Student: The target is a DNA primase/polymerase bifunctional N-terminal domain-containing protein from Streptomyces.

Target sequence: MHPDTTSVLPPVDPQSGVLVGPRPDPGLTVVPWLLAAADDPQRARKEWDGGGIALLRCGVSFTAIRLTAGLVQAAADTTDVRDVDAYLGQTLLGGPVFADTRWGLYYLLVPEGTDRLPTRGHGSEDAACLGPNSYLGVPDPTHTTPGAGFSYWCVAPHDSGTLCSPEAVARLLTDGRCRLTAAEADTNA

Starting minibinder: SKMSFAELINVINTIMQNKGFDDASSLKDLYNVYDGKGSVFEISSEKAEEIIEMLEDHIEENEVEEELKEALEDLIEELKKELERRQ

Computed backbone of the complex, before any changes:
């Protein structure tokens, strides 16, 4: 048995970027996984090729929690985009997150049935669960940097299909709301 | 240079959910309207009027970035044209 933990094992063909060896290209397995949520996979591919954002349906492979950038920045205690993205990757344990930087929204992909998170009651405009059968504009999985367009993956989806832990999302919500509440109290003083 | 509906859907859904409207079938019908392609849409006139009102209210109540505002106004215009066609 060889170690498979931390090494950068297979060489990559420098011209194609394709892994040489038994490992599949992560982008190849992620694309079919995302497209399982498309009503029309061919249209979704065309949408990615054109504008970089494809329409996918919630309630098939995942649903999403929508958070405002203000809530996420408060939870991360920073407004620096790269620091926020690092915080998200660490806090959500590798679960996929994309940002819509133009409209100040973050989308956390969570398991189906994650509708019991504490999104209600506190700043309902800062967090919402997209229910099953809703629709989500999802960026091309290759768009992983802030400068790639309006939407990009802060934490790229993994070919394992790992999603954001609902417990980790609940802690993020709690932290963000606590910090927003503290900031409002200081301003009103 | 027109924004696609897939680029807009997340914000439109946010606007609609904040006003208490959560109807996935209406989102799909909006997709077909905004795209302007052929076999148009099945959205009821009542739902189209509700959606128009929600979008117009959002534009009036908020500071909306110009490109998003233009996209929302384009969608509103298409919905209004469809309602006129049904008369």
């Amino acid at each position: 048995m060889h170690p498979d933990t931390t090494s950068v094992l297979p060489p990559v063909d420098p011209q194609s970027g394709v892994l040489v060896g038994p490992r599949p290209d992560p982008g190849l397995t992620v694309v079919p996984w995302l497209l399982a949520a498309a009503d029309d996979p061919q249209r979704a591919r065309k949408e990615w090729d054109g504008g970089g954002i494809a329409l996918l349906r919630c309630g098939v492979s995942f649903t999403a929690i929508r958070l405002t950038a203000g809530l996420v920045q408060a939870a991360a205690d920073t407004t620096d985009v790269r620091d926020v993205d690092a915080y998200l990757g660490q806090t959500l344990l590798g679960g996929p997150v994309f940002a819509d930087t133009r409209w100040g929204l973050y989308y956390l992909l969570v398991p189906e049935g994650t509708d019991r998170l504490p999104t209600r009651g506190h700043g309902s405009e800062d967090a919402a669960c997209l229910g099953p059968n809703s629709y989500l504009g999802v960026p091309d999985p290759t768009h992983t940097t802030p400068g790639a367009g309006f939407s990009y993956w802060c934490v790229a989806p993994h070919d394992s299909g790992t999603l954001c832990s609902p417990e980790a999302v609940a802690r993020l919500l709690t932290d963000g709301r606590c910090r927003l509440t503290a900031a409002e109290a200081d301003t009103n003083a | 240079s027109k924004m696609s509906f897939a680029e807009l859907i997340n914000v439109i859904n946010t606007i609609m959910q904040n006003k208490g409207f959560d109807d996935a079938s209406s989102l799909k019908d909006l997709y077909n309207v905004y795209d302007g392609k052929g076999s148009v849409f099945e959205i009821s006139s009542e739902k189209a009027e509700e959606i128009i009102e929600m979008l117009e209210d959002h534009i009036e109540e908020n500071e909306v970035e110009e490109e998003l505002k233009e996209a929302l106004e384009d969608l509103i215009e298409e919905l209004k044209k469809e309602l006129e066609r049904r008369q």

Tutor: All structures and binding outcomes here are computed predictions, not assay measurements.

Student: What does N10F+Q17D do to the binder?

Tutor: It is predicted to be strongly deleterious. In helix 1, Asn10 hydrogen-bonds to the backbone of target Gly137, and Gln17 to target Arg66. The variant has no reliable pose. Phenylalanine's side chain cannot make Asn10's bond, but either mutation could be responsible. The starting design remains the template.

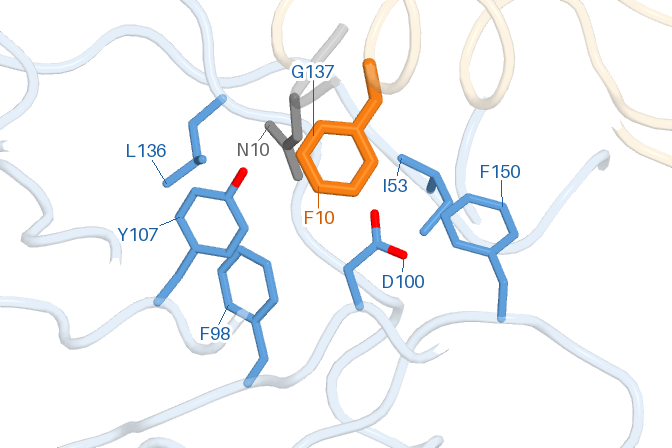
N10F is shown near target Tyr107 and Gly137, with the old side chain gray, the new one orange and target residues blue. Throughout, dashed lines are the polar contacts of just the one model drawn; the text goes by what most predictions agree on, which may be fewer bonds.

Student: And L8H+L68F?

Tutor: Predicted binding is greatly reduced. Position 68, in helix 4, touches target Trp103 before and after, while position 8, in helix 1, makes no steady contact. Binder Tyr31 loses its hydrogen bond to target Arg43, perhaps because the binder's own packing is disturbed.

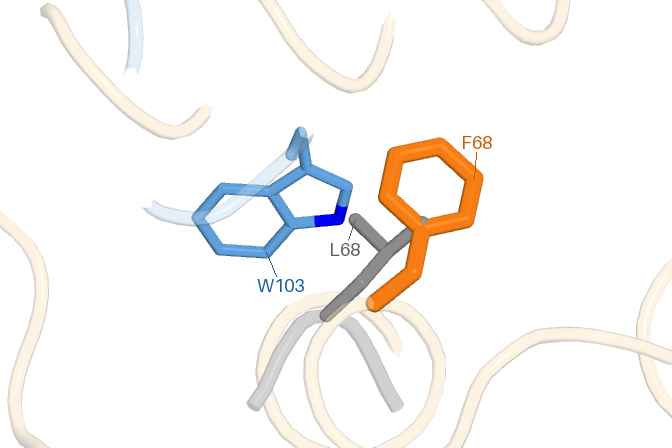
L68F is shown beside target Trp103, with the old binder overlaid on the new pose.

Student: What about T14V+Y31R?

Tutor: This pair is predicted to be beneficial and enters the template. In helix 1, Val14 rests against target Arg66 as threonine does, and Ile9 gains contact with target Leu136. In helix 2, Arg31 keeps tyrosine's packing against target Arg43 and Leu55, but loses its hydrogen bonds to Arg43 and Glu47 and brings like charges together. These contacts don't readily explain the gain.

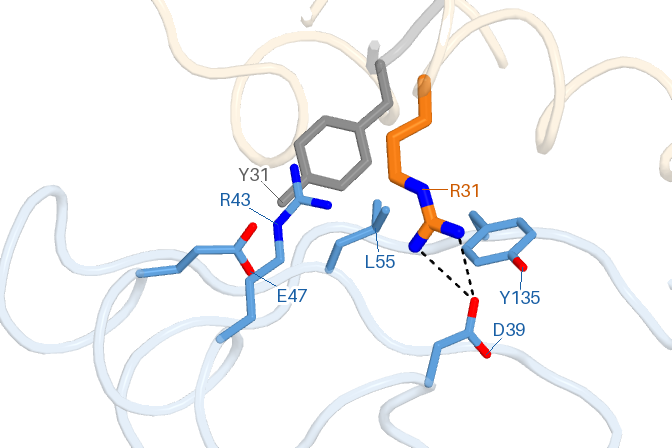
Y31R is shown with target Arg43, Glu47 and Leu55.

Student: How does F5K fare?

Tutor: The modelled interaction gets much weaker. Phe5, in helix 1, lies against target Leu55, whereas lysine finds no lasting partner. That leucine probably favors a nonpolar cover.

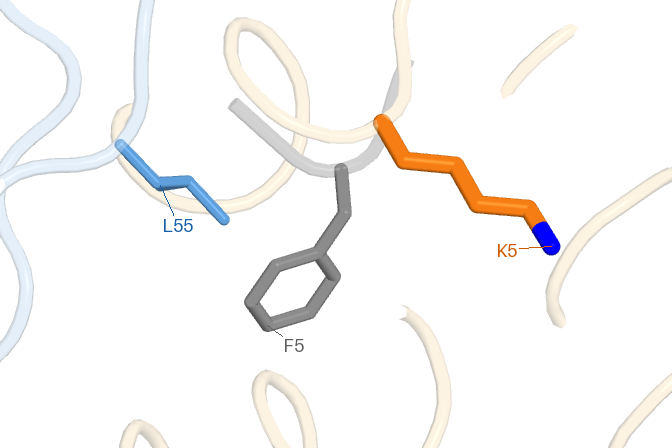
F5K is shown beside target Leu55.

Student: And N10M+L68Q?

Tutor: They are predicted to destabilize the complex severely. Binder Met10 adds contact with target Phe98 but gives up the backbone bond to Gly137, while binder Gln68 still meets target Trp103. Extra packing may not repay that bond, though the polar glutamine could also cost something.

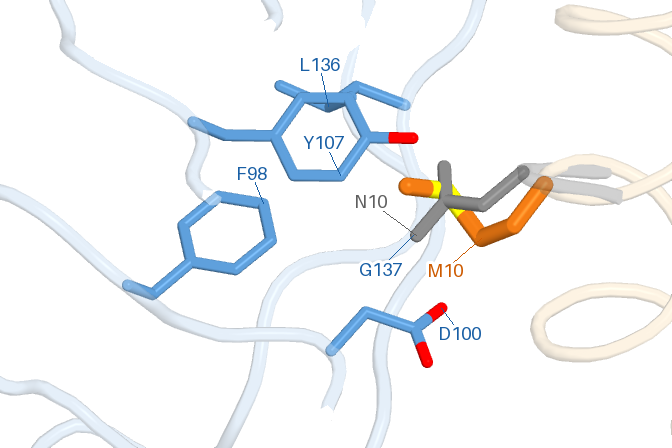
N10M is shown among target Phe98, Tyr107 and Gly137.

Student: What happens with V11N+N13I?

Tutor: Predicted binding is essentially unchanged, so the template stays. In helix 1, Asn11 replaces valine's packing against target Trp103 with hydrogen bonds to Arg102 and Trp103. Binder Ile13 makes the reverse trade, swapping a bond to the backbone of target Tyr135 for packing. The pose shifts, and the effects may cancel.

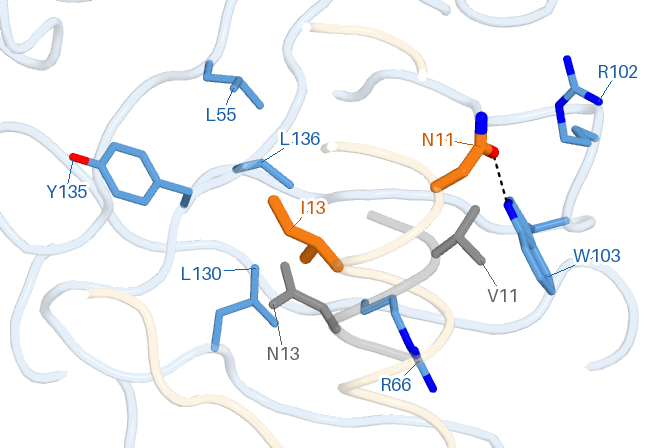
V11N+N13I is shown with target Arg102, Trp103 and Tyr135.

Student: And E65S+E67D?

Tutor: The pair is predicted to be neutral and isn't kept. Binder Glu65, in a loop, and Glu67, in helix 4, both lose salt bridges to target Arg102, suggesting that these add little.

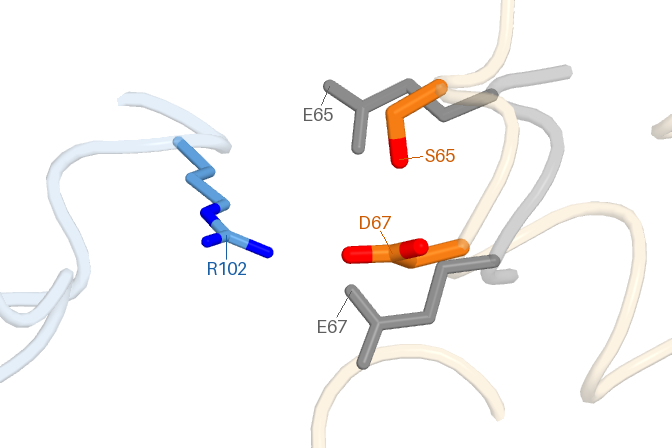
E65S+E67D is shown near target Arg102.

Student: What does D22L+L27V do?

Tutor: It is predicted to be harmless, but isn't adopted. Unlike aspartate, Leu22 grazes the target from its binder loop, and Val27, in helix 2, meets target Tyr135 more fully than leucine does. The pose shifts: binder Phe21 reaches target Leu130, while binder Gln17 loses its bond to target Arg66. Gains and losses apparently balance.

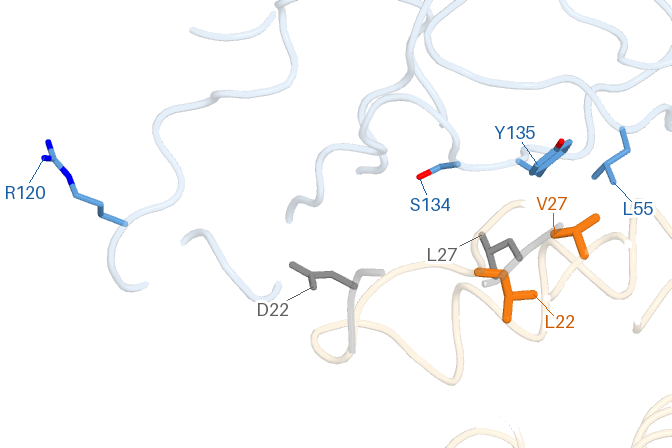
D22L+L27V is shown with target Ser134 and Tyr135.

Student: And E67D alone?

Tutor: The modelled interaction stays about as strong. The shorter aspartate still forms the salt bridge with target Arg102, and the template keeps Glu67.

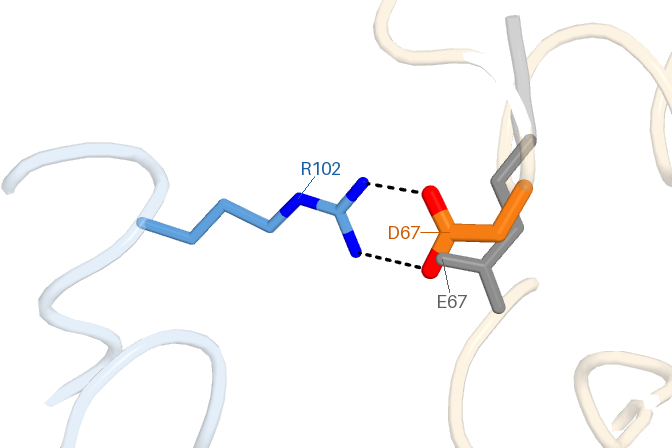
E67D is shown beside target Arg102.

Student: How about V11N alone?

Tutor: Predicted binding is improved, and the mutation joins the template. Asn11 again hydrogen-bonds to target Arg102 and Trp103, which valine's side chain cannot do. Binder Val14 and Ile15 now lean on that tryptophan, while Leu68 leaves it and Glu67 loses its salt bridge. This suggests that N13I offsets the benefit in the earlier round.

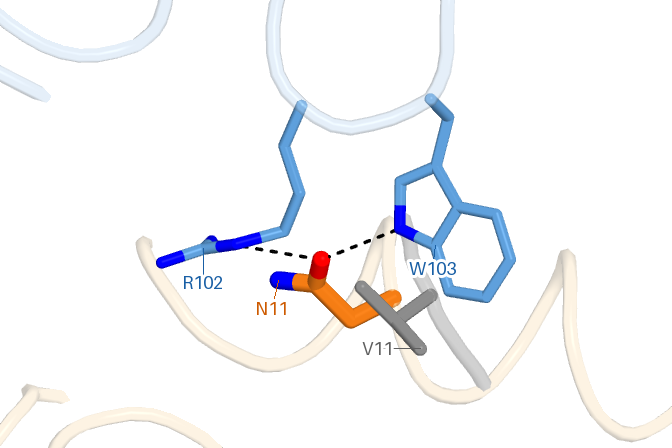
V11N is shown with target Arg102 and Trp103.

Student: What comes of N10Y+N11A?

Tutor: It is predicted to be harmful. Binder Tyr10 hydrogen-bonds to target Asp100 and Tyr107 instead of the Gly137 backbone. Binder Ala11 touches target Trp103 but loses asparagine's bonds. The new contacts seem not to replace the old ones, though the mutations' shares are unclear.

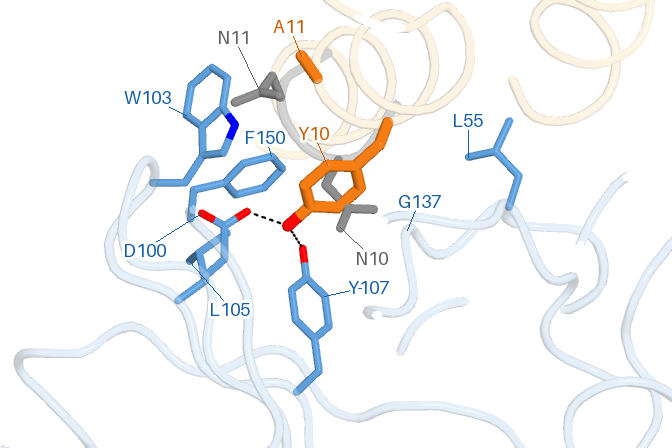
N10Y+N11A is shown with target Asp100, Trp103, Tyr107 and Gly137.

Student: And F5I+L68V?

Tutor: The modelled interaction gets weaker. Binder Val68 touches target Arg102 just as leucine now does, but binder Ile5 loses phenylalanine's contact with target Leu55. Together with F5K, this hints that position 5 needs reach as well as nonpolar character.

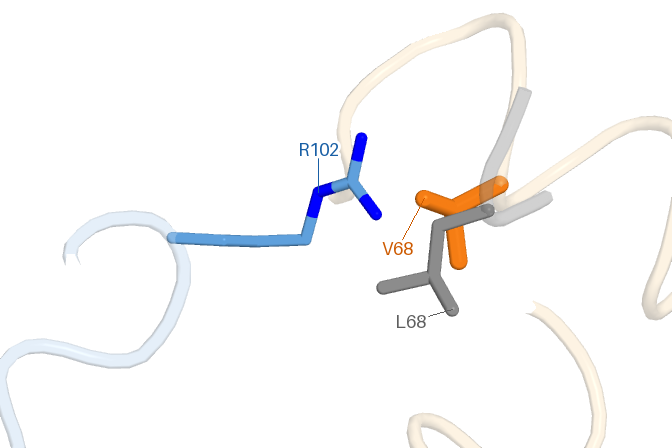
L68V is shown beside target Arg102.

Student: What about N13W+K28I?

Tutor: They are predicted to stabilize the complex, and both enter the template. Where binder Asn13 only brushes target Arg66, tryptophan spreads across target Arg66, Tyr107, Ala128, Cys129 and Leu130. Ile28, in helix 2, keeps lysine's contact with target Tyr135, and binder Glu7 gains a salt bridge to target Arg102. The broad ring is the likelier source of the gain, but no round isolates it.

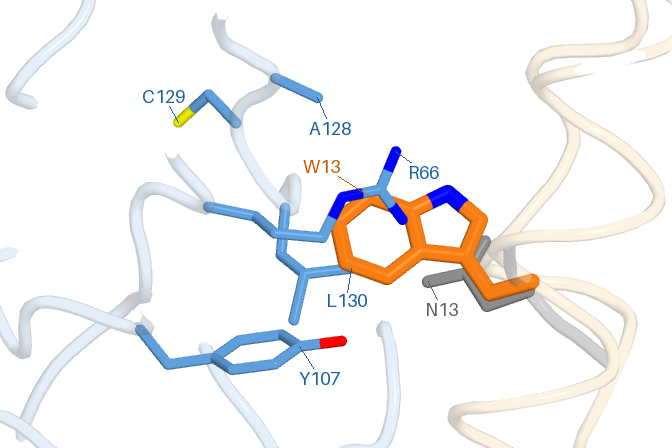
N13W is shown with target Arg66, Tyr107, Ala128, Cys129 and Leu130.

Student: How does I15L+E65W do?

Tutor: Predicted binding is sharply reduced. In the template, Ile15 sits against target Trp103, and binder Glu65 meets target Arg102 and Phe150. The variant cannot be placed with confidence. Since serine is tolerated at 65 in an earlier round, tryptophan's bulk or leucine's different shape is more suspect than the lost charge.

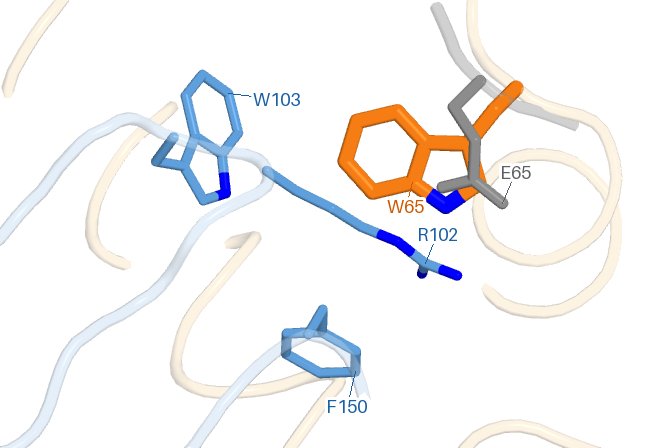
E65W is shown near target Arg102, Trp103 and Phe150.

Student: And S4F+A6L?

Tutor: This is predicted to be very harmful. Binder Ser4, in a loop, only skims target Ile53, while Ala6, in helix 1, nestles against target Ile53, Ala54 and Leu55. No dependable pose emerges with the larger side chains, perhaps for lack of room.

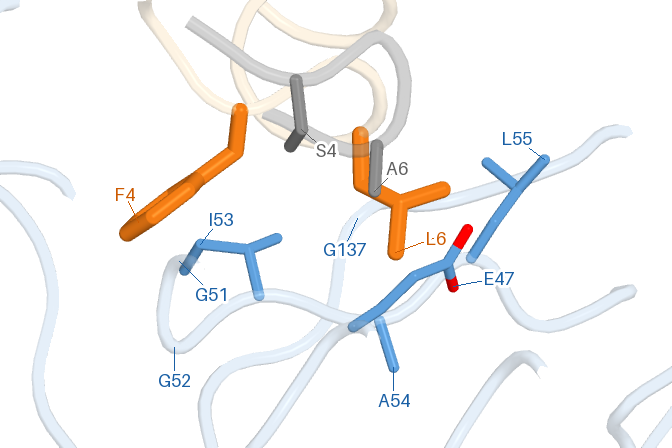
S4F+A6L is shown near target Ile53, Ala54 and Leu55, with the variant overlaid on the template's pose.

Student: Which design is best overall?

Tutor: The one carrying V11N+N13W+T14V+K28I+Y31R, with greatly improved predicted binding over the start and a confidently modelled interface.

Its sequence: SKMSFAELINNIWVIMQNKGFDDASSLIDLRNVYDGKGSVFEISSEKAEEIIEMLEDHIEENEVEEELKEALEDLIEELKKELERRQ

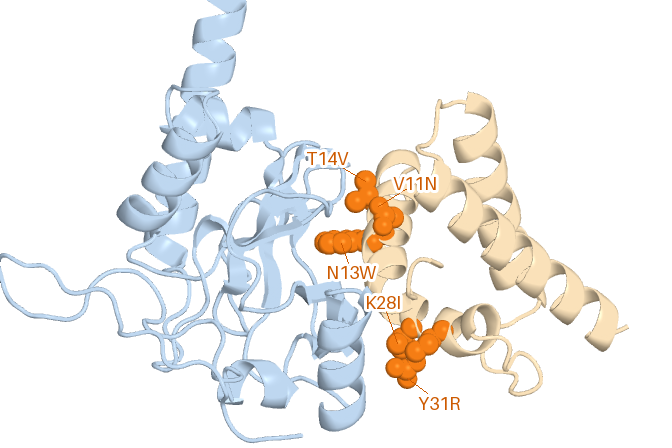
The final complex is shown with the target pale blue, the binder pale orange and side chains that differ from the start as orange spheres.

Student: So what does this target want from a binder?

Tutor: The predictions favor an interface carried mainly by helix 1. Around target Leu55, they favor a large aromatic at binder position 5 and probably a small residue at 6, alongside the nonpolar Ile9. Asparagines suit positions 10 and 11, bonding to the target's Gly137 backbone and to its Arg102 and Trp103, respectively. A broad aromatic at 13 appears to suit the patch around target Tyr107 and Leu130, with nonpolar residues at 14 and 15 against target Trp103. Helix 2 adds packing through Ile28 and Arg31, though neither is assessed alone.

The salt bridges from binder positions 65 and 67 look dispensable. The predictions disfavor uncovering target Leu55 and, judging from paired mutations, crowding binder positions 4 and 6 or trading Asn10's backbone bond for bulk.